# Changing a minibinder against a DUF234 domain-containing protein

The target was a DUF234 domain-containing protein from Actinomycetes.

Target sequence: MLPQLDHHASLAWEEICRVYILHTAEGVSDVGRWWGQAPTGVDRRTEEREIDVVGINGNRTPLVFGMCKWTNNHVDFDDLNPLDRLAQHVKGSTGAEDRYLFSRNGFSERLRAYAANDERCHLVTPDDICERFA

Starting binder sequence: MKINLEEYEKEKEKARKKYIKELKEARKKYGGKNPKKFKRAVYKFYLKYKIAVLYLLPALEEQ

Folding the sequences together gives this model.
């Protein structure tokens, strides 16, 4: 896929995922993308980072963090771990928020096993979204 | 399964027409009688439509 089409597909997928959260996650009244400064991890500097999905309640308290991948790869801890690290920098976060990973092609077996034992970690595919309202 | 730009636009329009048809049917079934079920149906069909169009992008090849 051409880089322009990959970028377009990524943005379209993010919008689909945000609409999904807005209408399925309990207590969420608004959903958007978050930008903020987060440590680089290699020096004292910060850099602008992005979280694809942040769902908030009426008091602007974050309830949901999510990341969205529209690729041929399985989503794994290399995706979950950065999401959790970035979430710490969102104003009002507590560490108790629901985490959503959205993937075109699914998830590694080890991530599936982890999510099966963590009720606040949600793994969602396009088929899951389509079947939600069946 | 590869498609060109003309086929892409045709499939996109086909998906849009299906979505509009599904909305019209949902309105007849739930419209003023069950607003909550109508709203759920609207979001269901909207997301299905957007996902169907999104899958067309990997099938599209540069000519």
């Amino acid at each position: 896929m051409l880089p322009q089409l990959d970028h377009h597909a990524s943005l379209a997928w993010e919008e689909i995922c945000r609409v999904y959260i807005l209408h399925t996650a309990e207590g969420v009244s608004d959903v958007g993308r978050w930008w903020g400064q987060a440590p680089t991890g290699v020096d004292r500097r910060t850099e602008e980072r992005e979280i694809d999905v942040v769902g908030i309640n009426g008091n602007r308290t974050p309830l949901v963090f999510g990341m969205c991948k529209w690729t041929n790869n399985h989503v794994d801890f290399d995706d979950l771990n950065p999401l959790d690290r970035l979430a710490q920098h969102v104003k009002g976060s507590t560490g108790a928020e629901d985490r959503y990973l959205f993937s075109r092609n699914g998830f590694s077996e080890r991530l599936r096993a982890y999510a099966a034992n963590d009720e606040r970690c949600h793994l969602v595919t396009p088929d899951d979204i389509c079947e939600r309202f069946a | 399964m590869k498609i060109n730009l003309e086929e892409y636009e045709k499939e996109k329009e086909k998906a849009r027409k299906k979505y509009i048809k599904e909305l019209k049917e949902a309105r007849k079934k739930y419209g003023g009688k069950n607003p909550k079920k109508f709203k759920r149906a609207v979001y269901k069909f909207y997301l299905k439509y957007k996902i169907a169009v999104l899958y067309l992008l990997p099938a599209l090849e540069e000519q």

All structures and effects on binding described here were computed, and none was measured in an experiment.

## 1. L47S and I51R

The first mutant carried L47S and I51R in the binder's second helix, and the modelled interface deteriorated sharply. Originally, L47 lay against target I16, V19, Y20 and I129, while I51 met target I16, P126, I129 and C130. The mutant could not be placed reliably, probably because a small polar serine and a charged arginine suited this hydrophobic surface poorly. The starting design remained the current lead, the basis for each mutant until one did better.

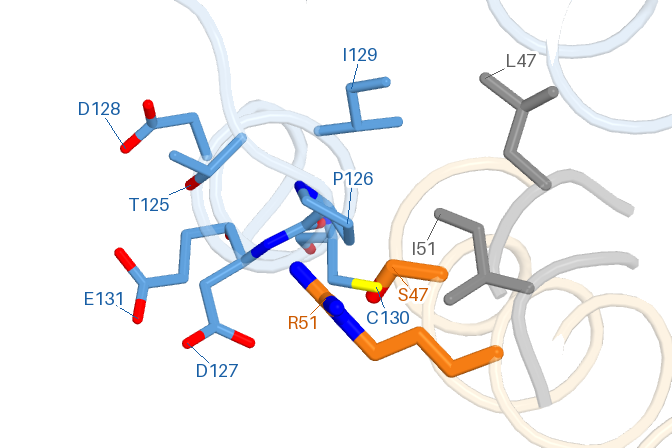
L47S and I51R overlaid on the earlier design's pose near target P126, I129 and C130, with old side chains gray, new ones orange and target residues blue. These views use one predicted model apiece and draw its polar contacts as dashes; the text follows the consensus of the predictions, so the two can differ.

## 2. L47H and K48M

With L47H and K48M, the binder came out far behind in the prediction. Histidine put a polar ring where leucine had met the hydrophobic patch around target V19, and methionine replaced a lysine that had touched target C130. Burying histidine's nitrogens without hydrogen-bond partners could be costly, but there was no trustworthy structure to support that explanation.

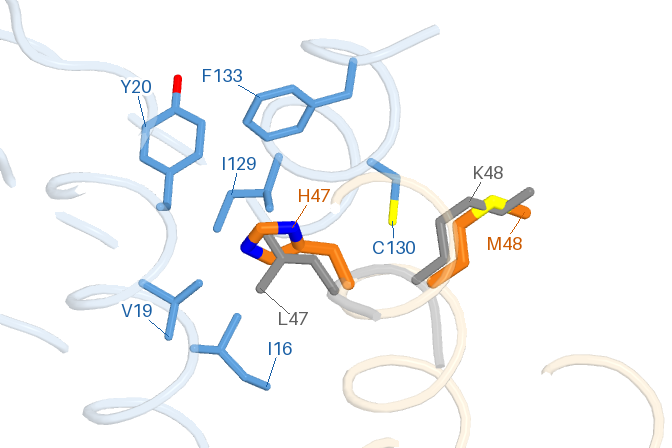
L47H and K48M beside target I16, V19, Y20 and C130.

## 3. K50M and I51Y

Combining K50M with I51Y gave a mutant that underperformed badly in silico. Both original side chains had rested against target I16, with I51 also reaching target P126, I129 and C130. Tyrosine's bulk and hydroxyl may have been hard to accommodate there, although the mutant's placement was uncertain and the methionine could have contributed.

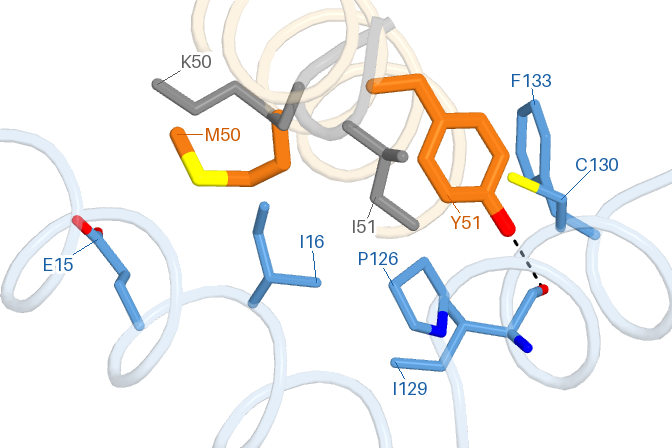
K50M and I51Y near target E15, I16, P126 and I129.

## 4. L47I and K48R

The changes L47I and K48R made the modelled interface deteriorate. I47 kept target I16 and V19 and reached F133, but lost Y20 and I129. R48 added a hydrogen bond to the backbone of target C130 and a contact with A134, while binder Y43 lost its hydrogen bond to target H23. Isoleucine branches closer to the backbone than leucine, so it may have fitted less well despite being similarly hydrophobic.

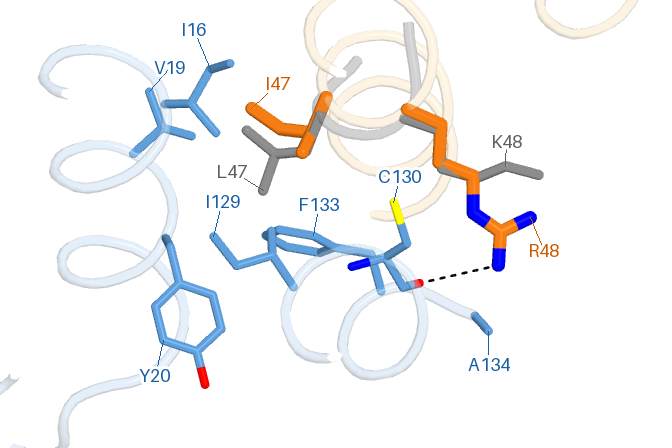
L47I and K48R among target I16, V19, C130, F133 and A134.

## 5. R40K and K44L

R40K with K44L left the prediction about level. Both original residues had leaned on target F133. K40 only grazed target F133 and H23, whereas L44 held F133 and added C130, which binder I51 stopped touching. Small gains and losses may have cancelled, and neither change was kept.

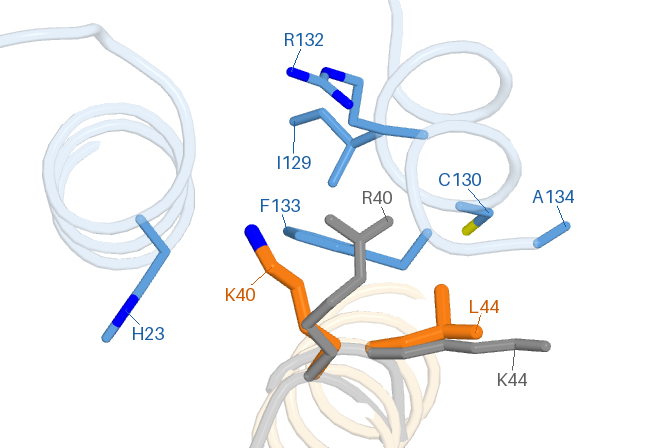
R40K and K44L near target H23, C130 and F133.

## 6. R40H and E62A

The mutant bearing R40H and E62A performed much like the current lead in silico and was set aside. Histidine preserved arginine's contact with target F133. Alanine gave up glutamate's contact with target L2, and binder E61 came close to the similarly charged target D6. Neither original side chain appeared essential.

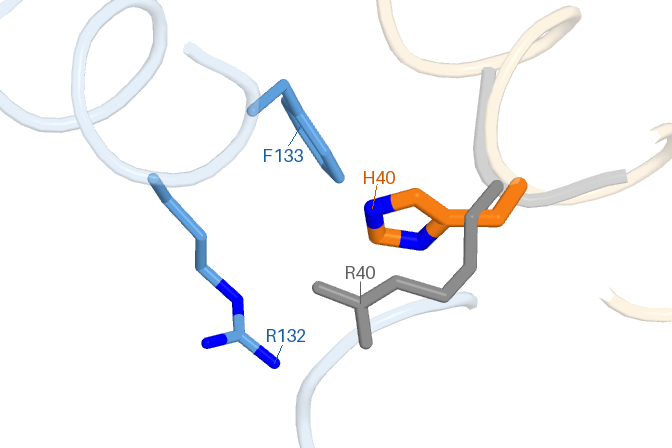
R40H beside target R132 and F133.

## 7. L54F and L60K

After L54F and L60K, the modelled interface deteriorated severely. L54 had nestled among target A9, W13 and W70, whereas L60 had only brushed target L5. No dependable arrangement emerged for the mutant. Position 54 was the likelier cause because it was more closely engaged, and a rigid phenyl ring may have lacked room beside the tryptophans.

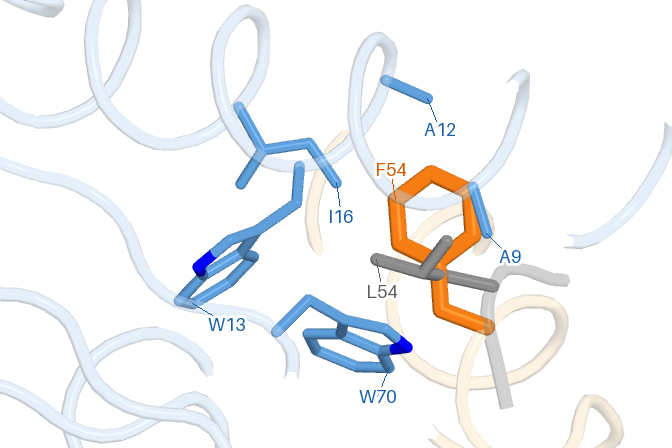
L54F among target A9, W13, I16 and W70.

## 8. I51M and E62R

I51M and E62R together came out behind in the prediction. M51 reached target W13 but lost I129, and R62 lacked glutamate's hold on target L2. Binder L47 also lost target Y20 and I129, and binder K48 lost target C130. Target E15 gained a hydrogen bond from binder Y46 and a salt bridge from binder K50, but these apparently could not offset the disturbed hydrophobic packing.

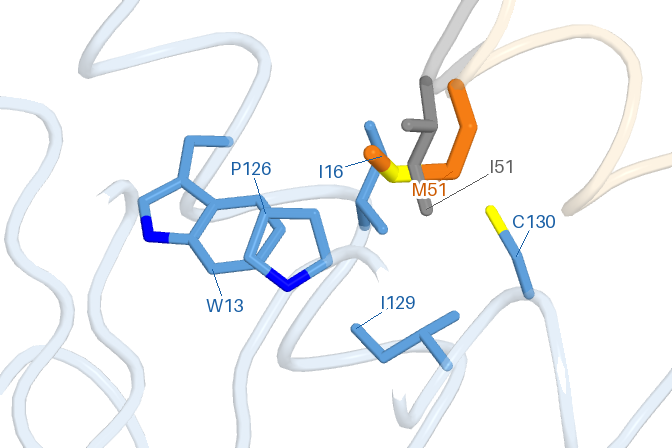
I51M near target W13, I16, P126, I129 and C130.

## 9. L47I and E62D

Paired this time with E62D, L47I underperformed in silico. I47 touched only target I16 and V19, the shorter D62 had no steady partner, and binder K48 lost target C130. Both isoleucine mutants had thus surrendered target Y20 and I129, suggesting that position 47 needed to reach across the whole patch.

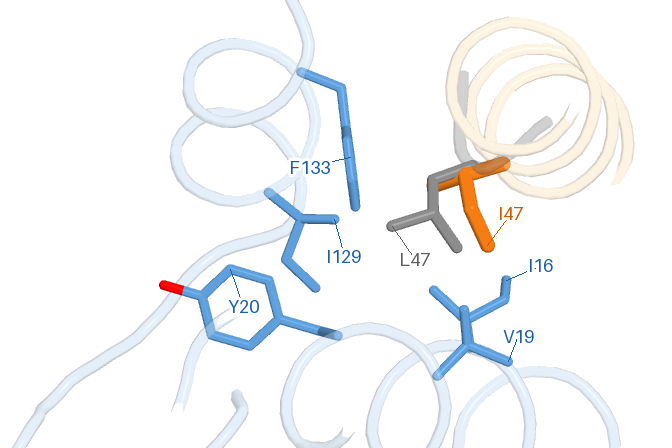
L47I facing target I16, V19, Y20 and I129.

## 10. L47W and L54F

Introducing L47W and L54F put the binder far behind in the prediction. Aromatic rings replaced the leucines that had faced the target patches around V19 and W13, and the complex could not be modelled with confidence. Because L54F had also appeared in mutant 7, this result said little about tryptophan at 47 by itself.

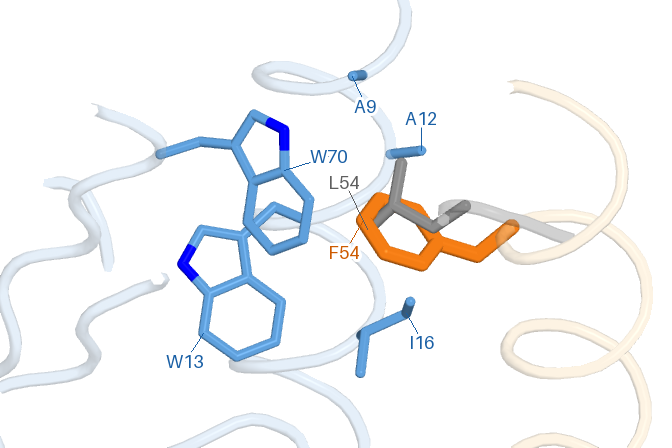
L54F beside target A9, A12, W13 and W70.

## 11. I51F and E62I

The modelled interface deteriorated with I51F and E62I. F51 kept isoleucine's partners and added target W13, while I62 touched target L2 and L5. Other gains included a salt bridge from binder K50 to target E15. As in mutant 8, however, binder L47 lost target Y20 and I129, and binder K48 lost target C130. A longer side chain at 51 may have shifted the helix at its neighbours' expense.

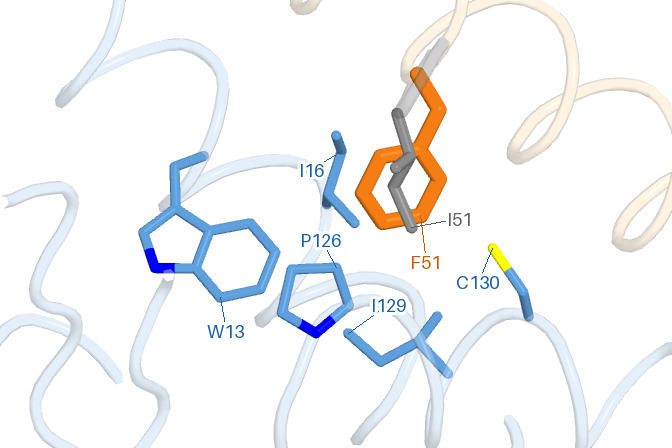
I51F among target W13, I16, P126, I129 and C130.

## 12. L47Q and Y55K

A mutant with L47Q and Y55K underperformed by a wide margin in silico. Glutamine brought a polar amide to the hydrophobic patch around target V19, and lysine removed a ring that had lain against target W70 and P126. Loss of nonpolar packing was a plausible cause, though the new contacts were too uncertain to interpret.

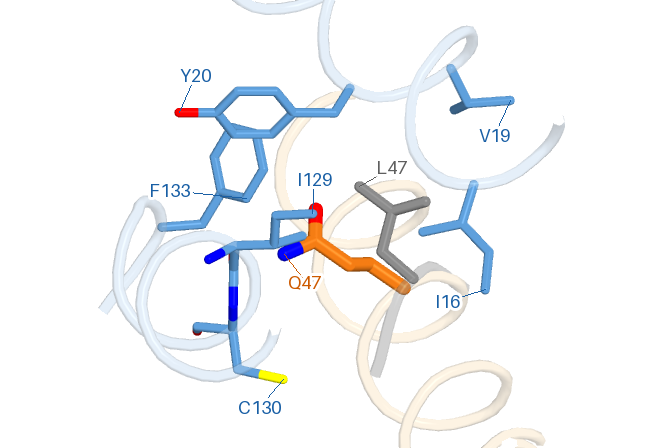
L47Q overlaid on the earlier design's pose near target I16, V19, Y20 and I129.

## 13. L54F and E62R

L54F combined with E62R came out far behind in the prediction. The binder had no reliable placement, just as in the other mutants that swapped the leucine beside target A9, W13 and W70 for phenylalanine. E62R had allowed a defined complex in mutant 8, so suspicion fell on L54F, although it was never tested alone.

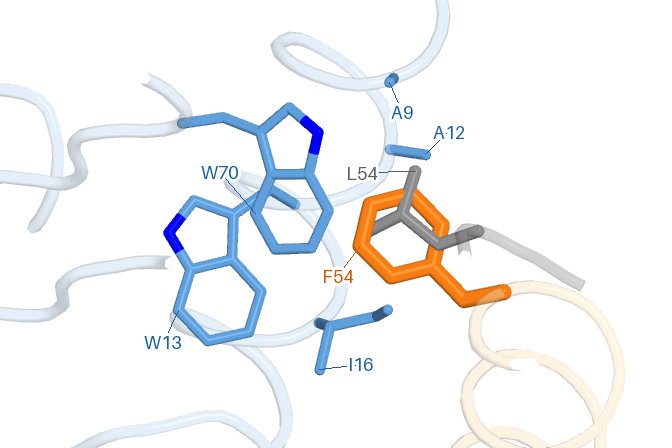
L54F near target A9, W13, I16 and W70.

## 14. K48H and L57A

With K48H and L57A, the binder underperformed in silico. H48 kept the contact with target C130 and added a hydrogen bond to its backbone, while binder Y46 gained target V19. A57 lost leucine's contact with target A9 and merely skimmed L5. Removing that hydrophobic bulk may have cost more than the additions returned.

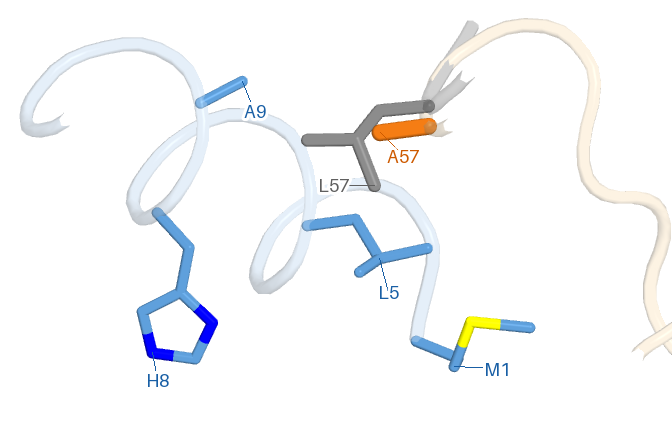
L57A near target M1, L5, H8 and A9.

## 15. R40Q and L47F

R40Q and L47F improved the modelled interface, and this mutant became the current lead. F47 retained target I16, V19, Y20 and I129 and added F133. Binder Y43 also gained target F133, and binder Y46 gained target V19, although binder K48 lost target C130. Q40 made only glancing contact with target F133, where arginine had rested. Fuller coverage of the hydrophobic patch by the phenyl ring was therefore the likelier explanation, but the changes were not tested separately.

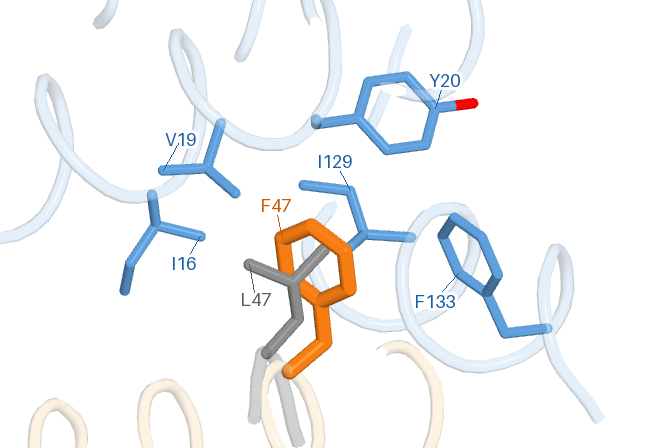
L47F among target I16, V19, Y20, I129 and F133.

## 16. F47P and E61Q

Made on the new lead, F47P and E61Q caused the modelled interface to deteriorate drastically. F47 had spanned the patch from target I16 to F133, while E61 had touched target L5 and hydrogen-bonded to the backbone of D6, despite their like charges. The mutant's position could not be established. Proline lacks a backbone amide hydrogen, so it probably disrupted the helix as well as removing the aromatic contact.

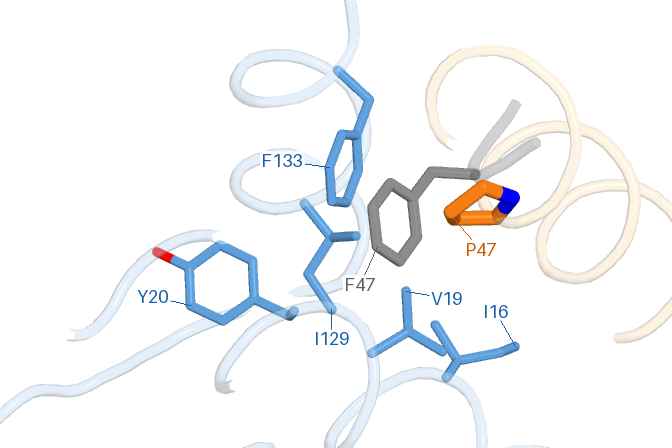
F47P facing target I16, V19, Y20, I129 and F133.

## 17. K44Y and P58E

The pair K44Y and P58E came out ahead in the prediction, and both were carried into the current lead. Where lysine had touched only target F133, Y44 covered C130, F133 and A134. Binder Q40 now lay against target F133 and hydrogen-bonded to the backbone there and at A134.

P58 had simply rested against target R104. E58 formed a salt bridge with that arginine, and also touched and hydrogen-bonded to target W70. Binder Y55 lost target P126. Broader packing, complementary charge and removal of a proline from the helix could each have helped.

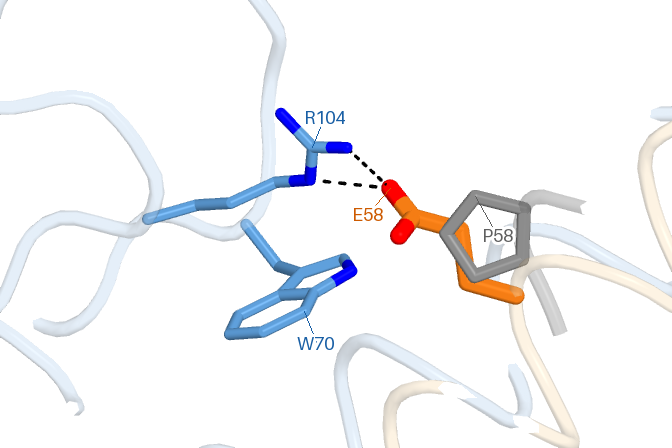
P58E beside target W70 and R104.

## 18. I51F and E61K

Adding I51F and E61K produced a mutant that underperformed the current lead in silico. F51 gained target W13 and C130, and K61 traded glutamate's hydrogen bonds to the target backbone at D6 and A9 for a salt bridge with D6. Meanwhile, binder Y44, L54 and E58 lost packing against target C130, I16 and R104, respectively. Extra bulk at 51 may again have unsettled other contacts, though the lost hydrogen bonds could also have mattered.

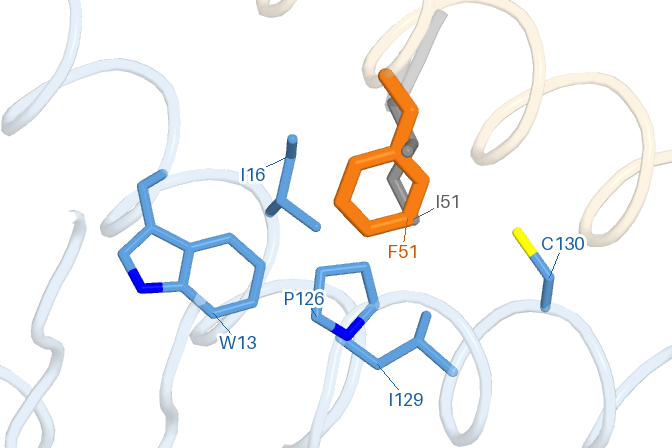
I51F near target W13, I16, P126, I129 and C130.

## 19. Y43Q and F47W

Y43Q and F47W left the modelled interface about as good as before, and were not adopted. Q43 kept target F133 but lost tyrosine's contact and hydrogen bond with H23. W47 retained all of phenylalanine's partners and reached target H23 itself, perhaps compensating. Binder Y55 regained target P126, while binder Y46 and I51 lost target V19 and I129, respectively. Tryptophan could evidently fit at 47 in this setting, consistent with L54F having been the trouble in mutant 10.

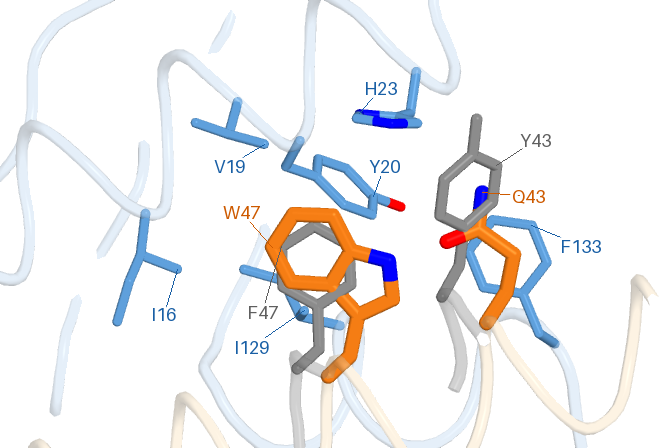
Y43Q and F47W near target V19, Y20, H23 and F133.

## The best design and what the predictions favored

Mutant 17 was the best overall. It carried R40Q, K44Y, L47F and P58E, and far outperformed the starting design in silico, with a confidently predicted interface.

Final binder sequence: MKINLEEYEKEKEKARKKYIKELKEARKKYGGKNPKKFKQAVYYFYFKYKIAVLYLLEALEEQ

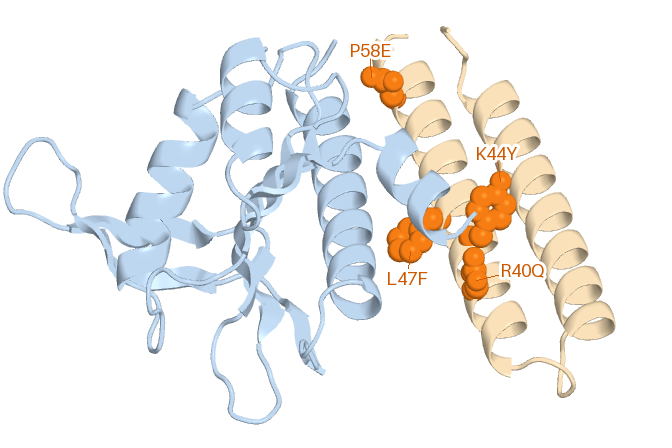
The whole final complex, with the target pale blue, the binder pale orange and side chains that differ from the start as orange spheres.

The predictions favored a helix with a closely fitted hydrophobic centre at binder positions 47, 51 and 54. Position 47 suited an aromatic ring spanning target I16, V19, Y20, I129 and F133. Its neighbours appeared to need more compact side chains: isoleucine at 51, against target I16, P126 and I129, and leucine at 54, beside target W13 and W70.

Around that centre, the favored design placed tyrosines at 43 and 44 against target F133, tyrosine at 55 against target W70, and leucine at 57 against target A9. Glutamate at 58 complemented target R104 and W70, while binder Q40 and E61 hydrogen-bonded to the target backbone. Positions 40 and 62 seemed comparatively tolerant.

Since changes always came in pairs, these preferences remain inferences. The predictions argued against polar residues, isoleucine or proline at 47, longer or bulkier residues at 51, and phenylalanine at 54. They also disfavored mutants that gained peripheral hydrogen bonds or salt bridges while giving up central hydrophobic packing.